# Reshaping a nanobody against a histidine kinase

A glutamine on a helix of the target, a histidine kinase from Hyphomicrobiales, marks where the starting nanobody's CDR1, CDR3 and framework converge. All structures and outcomes here are computed, and none comes from an experiment.

Target sequence: MASTAYAYSLEQDGSNMSKSTAPEVSRYGDQPSHNRPVDLVHLARQSLGDRSLECEILNLFRSQSQLYIDRLARAKSRDERKMAAHTILGSARGIGAWAVAEEAEKVELSGKCAGDLTALRHALDEANAYIGVVLDDA

Starting nanobody: QVQLQESGGGLVQAGGSLRLSCAASGNTFSDDYMGWYRQAPGKEREFVAAILGGVMAVYADSVKGRFTISRDNAKNTVYLQMNSLKPEDTAVYYCASYGPDYWGQGTQVTVSS

In silico complex, binder last:
């Protein structure tokens, strides 16, 4: 585990061969990966490929994101609104829910108490529906 | 650029406690993701704990109930409180932003039986 890992990041040539070409293609109806509500490659990097951990992160995001968007909708001050939006933003970036992050950032930067949350709610609903599919919670 | 500095490691008896710190210079560390990882000699690095959005904490099964990750909003610092330490927790502990592809020098934790 010497410093070789640092040299790897410098060479970042994207040469990582898809080792799961068949299963990943068959699991997801939507292609390409850029259109997915959650960037599962990003998430797998965070978890070092630990599926149990990935499932825990996704479950936590689904339950907690609903709590924080409700707080955002009920916020009584600019500071409360910014804090709730910031939490959604950081959490979404952490799991790779980039569309949620984009909408949460717009809300945070607006500085308004009465801002429209429709786009953020929509992005969140799409992300959480996708999470349900990924978790196989049937 | 974010620069991460781990501290707080040391030698401790089994059953004891340590608190690791990860201080960030820069501005995005606490907003998105901060993870703790560890690596014992001759083993692959493994996930320990992470905090997302400054509030959402997750843990590896091997440390649940014993370790707590937290964030100090005022100091741009993330902590890993380690209780009920076992010899198997002996490793170099690293903090990293956005996963395991980049991290610093780490801090050694040694748990003696």

Numbering runs sequentially along each chain rather than by an antibody scheme. Every substitution is in the binder, and each step is made from, and compared with, the best design so far.

## Tyrosine 33 to tryptophan

In CDR1, binder Tyr33 rests against target Gln46 and hydrogen-bonds to its backbone. What does tryptophan do here?

It is predicted to stabilize the complex and is kept. The pose shifts, and the larger ring spans target Gln46, Ile57 and Gly94, probably burying more nonpolar surface.

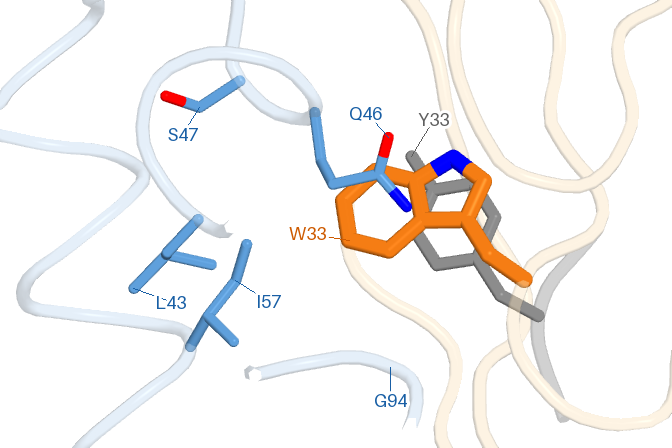
Tyrosine 33 to tryptophan, with the old side chain gray, the new one orange, and target residues including Gln46, Ile57 and Gly94 blue. Throughout, dashed lines are the polar contacts of just the one model drawn; the discussion ignores those that don't recur across predictions.

## Aspartate 31 to leucine, leucine 52 to isoleucine

Binder Asp31 hydrogen-bonds to target His86, while Leu52 in CDR2 meets target Gly94. How does replacing both play out?

The pair is predicted to stabilize the complex and carries forward. Leu31 has no lasting contact, but Ile52 adds target Ile57. Its branching may fit better, though neither substitution is tested alone.

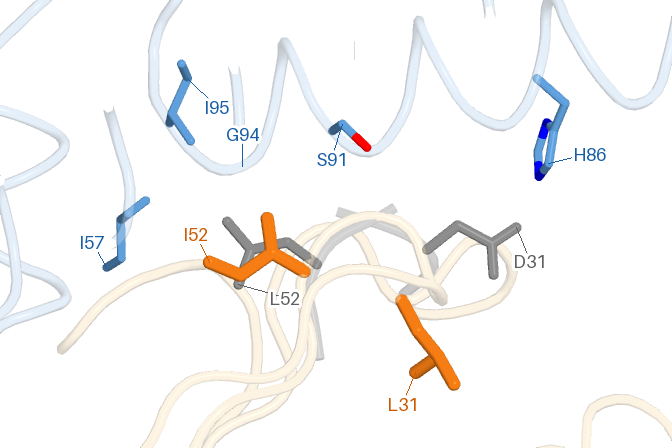
Leucine 52 to isoleucine and aspartate 31 to leucine, with target Ile57, His86 and Gly94.

## Aspartate 32 to methionine

Binder Asp32 lies against target Arg93. Can methionine take its place?

This substitution is predicted to destabilize the complex. Met32 only grazes target Gly90 and Arg93, and probably forfeits an attraction to the arginine.

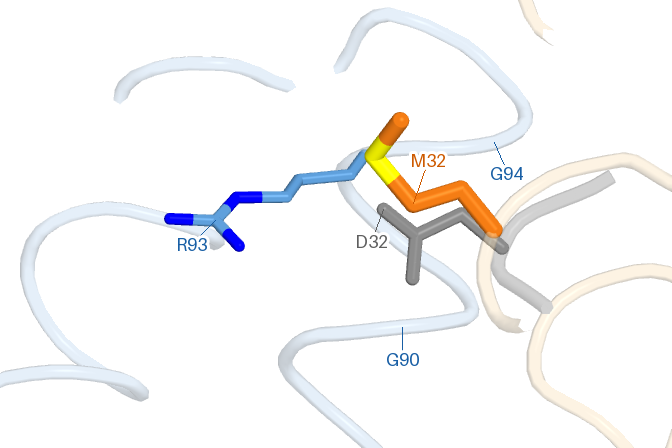
Aspartate 32 to methionine, beside target Gly90 and Arg93.

## Aspartate 32 to leucine

Would branched leucine suit target Arg93 better than binder Asp32 does?

Strong destabilization is predicted. Leu32 also just brushes target Gly90 and Arg93, suggesting that nonpolar side chains find little to grip here.

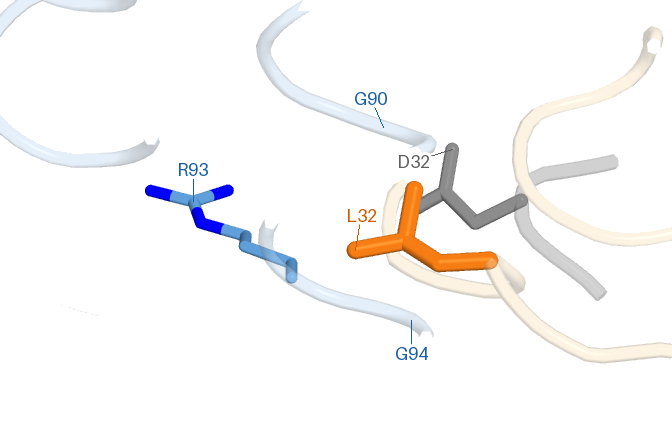
Aspartate 32 to leucine, beside target Gly90 and Arg93.

## Glycine 53 to tyrosine, valine 55 to leucine, methionine 56 to valine

In CDR2, Gly53 skims target Thr87, Gly90 and Ser91. Val55 meets target Tyr68 and Thr87, and Met56 nestles among target Leu60, Phe61, Gln64 and Ser91. What follows from redistributing their bulk?

Together the substitutions are predicted to destabilize the complex greatly. Tyr53 gains contacts around target His86 and Leu55 moves onto target Phe61, Gln64 and Ser91, but Val56 retains only target Leu60. Losing methionine's reach or glycine's flexibility could be responsible.

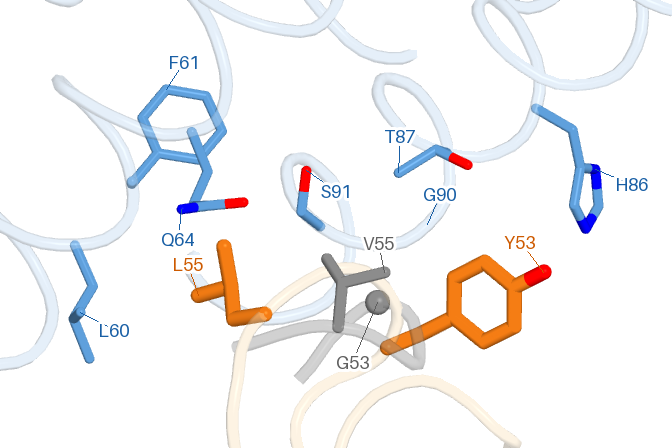
Valine 55 to leucine and glycine 53 to tyrosine, with target Phe61, Gln64, His86 and Ser91.

## Glycine 53 to isoleucine, tyrosine 98 to proline, glycine 99 to proline

Binder Gly53 sits lightly by target Gly90. In CDR3, Tyr98 touches target His42 and Gly99 grazes target Gln46. How do stiffer loops fare?

They are predicted to destabilize the complex severely. Ile53 meets target Gly90 and Ser91, and both prolines reach target Gln46. However, the pose shifts and binder Ile52 and Val55 lose packing, perhaps because the loops cannot adapt.

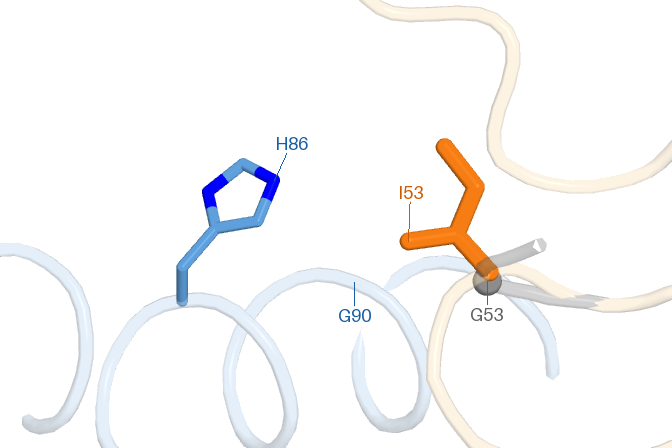
Glycine 53 to isoleucine near target His86 and Gly90, with the old binder overlaid on the new pose.

## Glycine 54 to aspartate, tyrosine 98 to aspartate

Binder Gly54 has no regular partner, and Tyr98 leans on target His42. What do two negative charges bring?

Predicted stability is essentially unchanged, and the pair is not kept. Asp54 brushes target His86 and Asp98 skims target His42 and Gln46, apparently too lightly to add much.

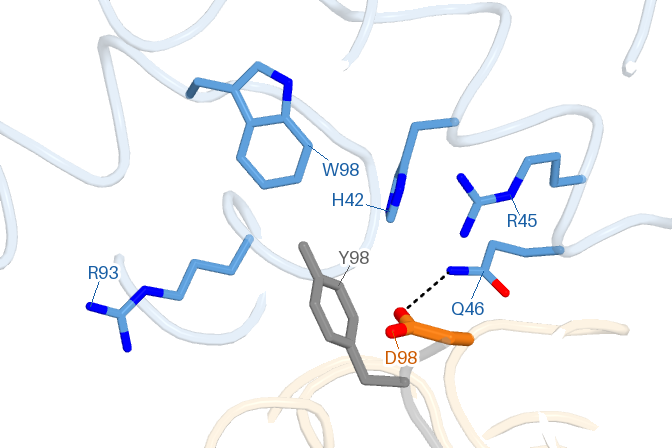
Tyrosine 98 to aspartate, with target His42, Arg45 and Gln46.

## Aspartate 32 to glutamate

What if binder Asp32, against target Arg93, keeps its charge but grows longer?

Glutamate is predicted to destabilize the complex. It still touches target Arg93, so the contacts offer no explanation. Aspartate's shortness may matter alongside its charge.

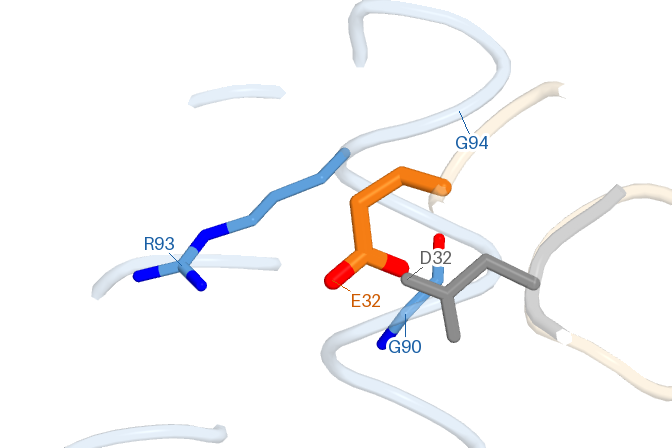
Aspartate 32 to glutamate, beside target Gly90 and Arg93.

## Tryptophan 33 to glutamine

Binder Trp33 covers target Gln46, Ile57 and Gly94. Can a flexible amide serve instead?

The prediction is a large destabilization. In a shifted pose, Gln33 hydrogen-bonds to target Gln46 but loses the other partners, and binder Asp32 leaves target Arg93. The bond seemingly cannot replace the ring's packing.

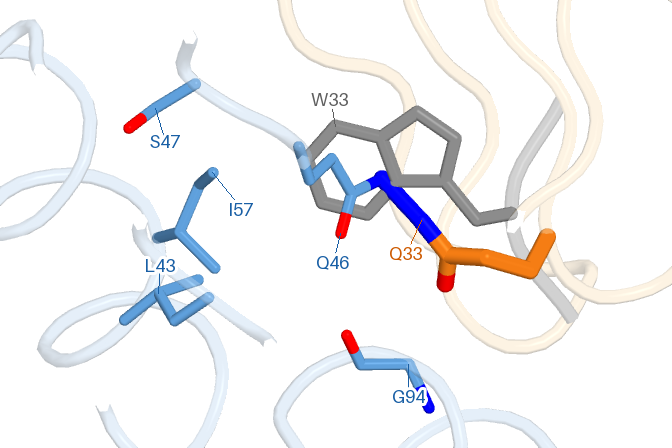
Tryptophan 33 to glutamine, with target Gln46, Ile57 and Gly94.

## Tryptophan 33 to tyrosine, tyrosine 98 to aspartate

Binder Trp33 spans target Gln46, Ile57 and Gly94, while Tyr98 meets target His42. What happens when both shrink?

This step is predicted to destabilize the complex. The pose moves, Asp98 makes a backbone hydrogen bond to target Gln46, and binder Trp103 reaches target Leu48. Tyr33 misses target Gly94, a loss these gains may not offset.

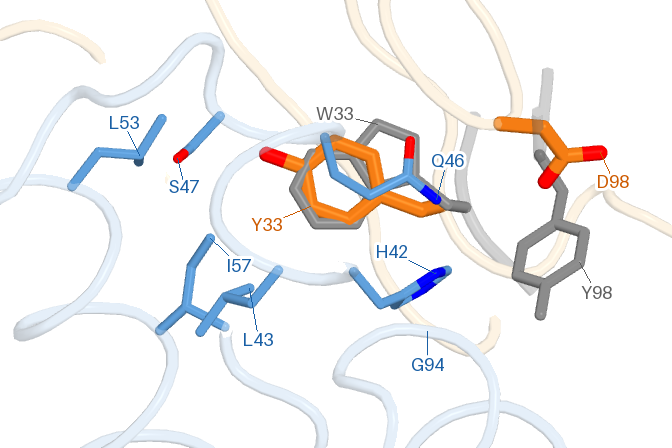
Tryptophan 33 to tyrosine and tyrosine 98 to aspartate, with target His42, Gln46 and Ile57.

## Glycine 53 to lysine

Binder Gly53 lies just against target Thr87, Gly90 and Ser91. Is there room for lysine?

Lysine is predicted to destabilize the complex sharply. It hydrogen-bonds to target His86 and contacts appear elsewhere, but binder Ile52 loses target Ile57. Every design replacing Gly53 fares badly, suggesting the loop needs its small size or backbone freedom.

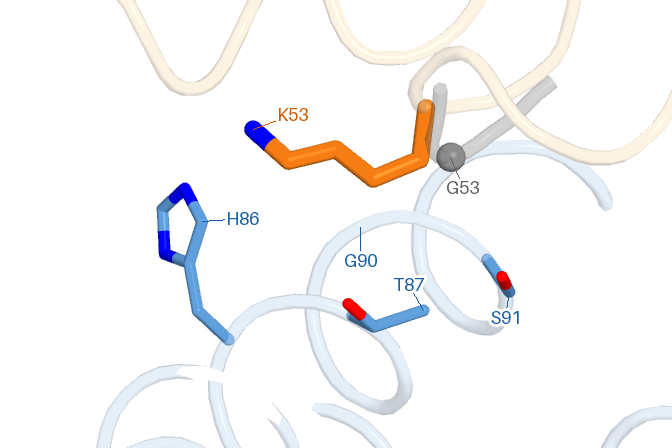
Glycine 53 to lysine, with target His86, Thr87, Gly90 and Ser91.

## Tryptophan 33 to tyrosine, glycine 54 to aspartate, tyrosine 98 to aspartate

Binder Trp33 contacts target Gln46, Ile57 and Gly94, binder Gly54 is unengaged, and Tyr98 touches target His42. How do these familiar substitutions behave together?

The trio is predicted to stabilize the complex and becomes the best design so far. In a shifted pose, Asp98 forms a salt bridge with target Arg45 and a hydrogen bond to target Gln46. Tyr33 holds target Gln46 and Ile57. Binder Ile52 gains target Ser91 and binder Trp103 gains target Leu48, although binder Tyr37 loses its hydrogen bond.

Only Asp54 separates this design from the unfavorable Tyr33 and Asp98 pairing, yet it merely brushes target His86. It may act indirectly, favoring a pose that allows the salt bridge.

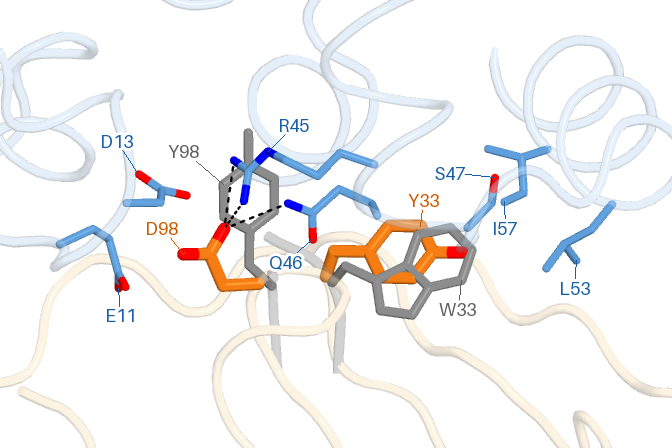
Tryptophan 33 to tyrosine and tyrosine 98 to aspartate near target Arg45, Gln46 and Ile57, with the old binder overlaid on the new pose.

## Aspartate 98 to glutamate, tyrosine 102 to aspartate

Binder Asp98 bonds with target Arg45 and Gln46, while Tyr102 in CDR3 has no stable contact. What comes of a longer acid and an extra charge?

The complex is predicted to be destabilized. Glu98 only grazes target His42 and Gln46, and Asp102 finds no partner. The lost salt bridge is a plausible cause.

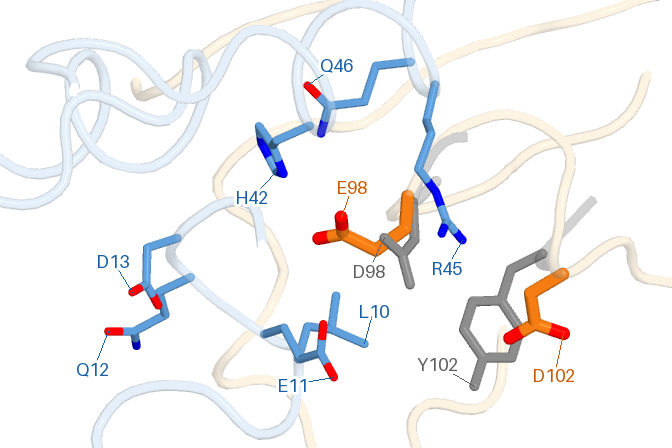
Aspartate 98 to glutamate and tyrosine 102 to aspartate, with target His42, Arg45 and Gln46.

## Tyrosine 33 to phenylalanine, alanine 57 to threonine

Binder Tyr33 rests on target Gln46 and Ile57, and binder Ala57 skims target Leu60. What if one loses a hydroxyl and the other gains one?

These substitutions are predicted to destabilize the complex. Phe33 adds target Gly94, while Thr57 stays marginal. The cost may lie elsewhere, as binder Ile52 leaves target Ser91 and binder Asp98 loses its hydrogen bond.

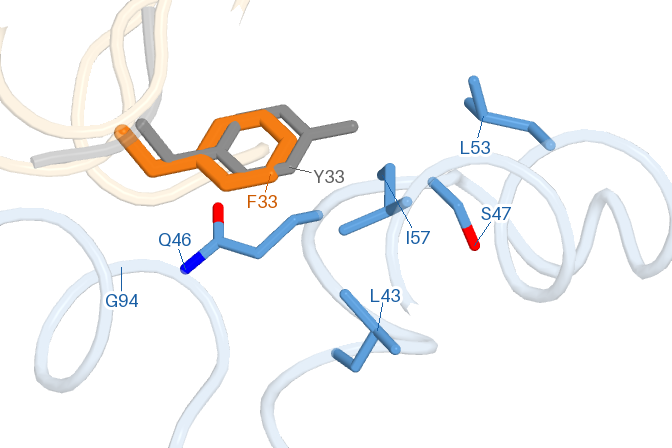
Tyrosine 33 to phenylalanine, with target Gln46, Ile57 and Gly94.

## Glycine 99 to glutamate, tyrosine 102 to lysine

Binder Gly99 brushes target Arg45, Gln46 and Leu48, while binder Tyr102 lacks a steady partner. Do opposite charges suit these positions?

A large destabilization is predicted. Neither new residue engages the target, the pose shifts, and binder Tyr33, Ile52 and Asp98 lose contacts despite new hydrogen bonds to target Gln46's backbone. Replacing glycine may reshape CDR3.

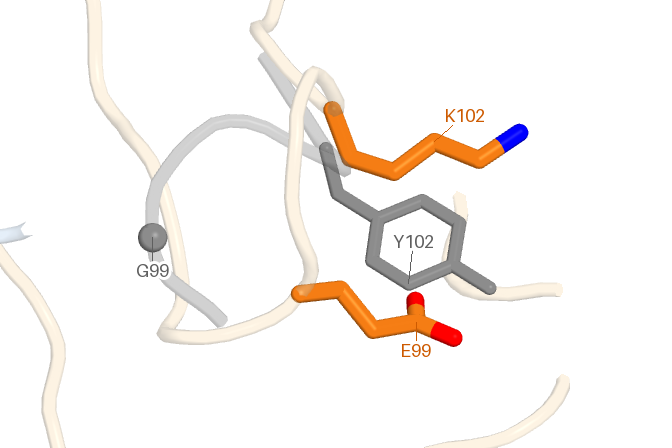
Glycine 99 to glutamate and tyrosine 102 to lysine, with the old binder overlaid on the new pose and no target residue near enough to draw.

## Phenylalanine 29 to isoleucine, tyrosine 33 to histidine

In CDR1, Phe29 makes no lasting target contact, and Tyr33 meets target Gln46 and Ile57. How do smaller residues compare?

They are predicted to destabilize the complex. Ile29 remains unengaged and His33 retains only target Gln46, so lost nonpolar packing may contribute.

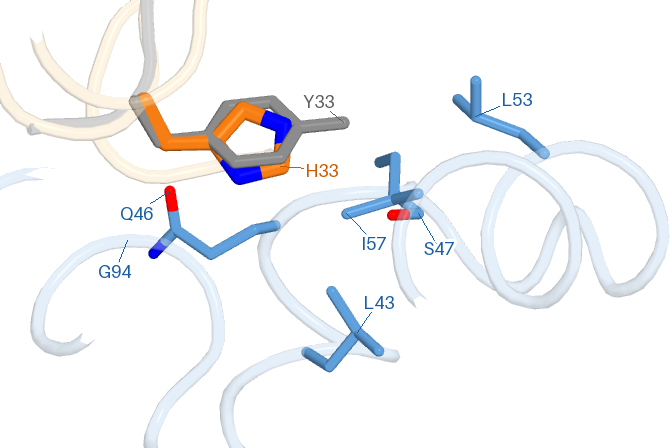
Tyrosine 33 to histidine, with target Gln46 and Ile57.

## What this target wants from a binder

The best design overall carries aspartate 31 to leucine, leucine 52 to isoleucine, glycine 54 to aspartate and tyrosine 98 to aspartate, with position 33 back at tyrosine. Its complex is predicted to be far more stable than the starting one, with a confidently modelled interface.

Final nanobody: QVQLQESGGGLVQAGGSLRLSCAASGNTFSLDYMGWYRQAPGKEREFVAAIIGDVMAVYADSVKGRFTISRDNAKNTVYLQMNSLKPEDTAVYYCASDGPDYWGQGTQVTVSS

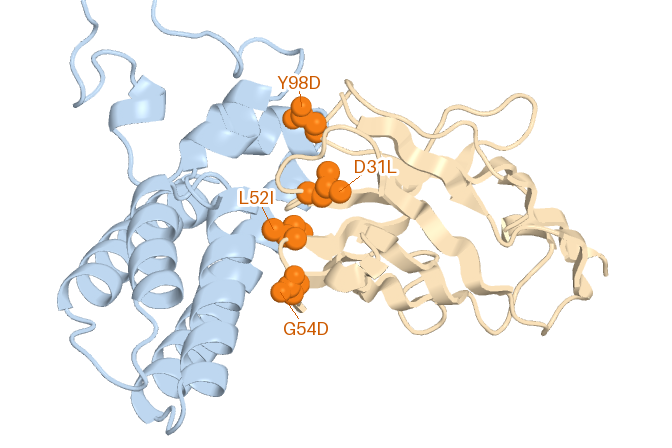
The final complex, with the target pale blue, the binder pale orange and side chains that differ from the start as orange spheres.

The predictions favor an aromatic ring at binder position 33 that reaches target Gln46 and Ile57: tryptophan, or preferably tyrosine when both Asp54 and Asp98 are present. They also favor short acids, with Asp32 beside target Arg93 and Asp98 beside target Arg45.

Binder Ile52, Val55, Met56 and Val58 supply nonpolar packing against the target's helices, and framework Tyr37, Phe47 and Trp103 cover target Leu48 and Leu53. Salt bridges join binder Lys64 to target Glu56 and binder Asp101 to target Arg45, though no step replaces those residues.

The predictions disfavor longer or nonpolar residues at binder position 32, smaller polar ones at 33, and bulk at 53. Keeping binder Met56 and Gly99 also looks prudent, although that evidence comes only from combined substitutions.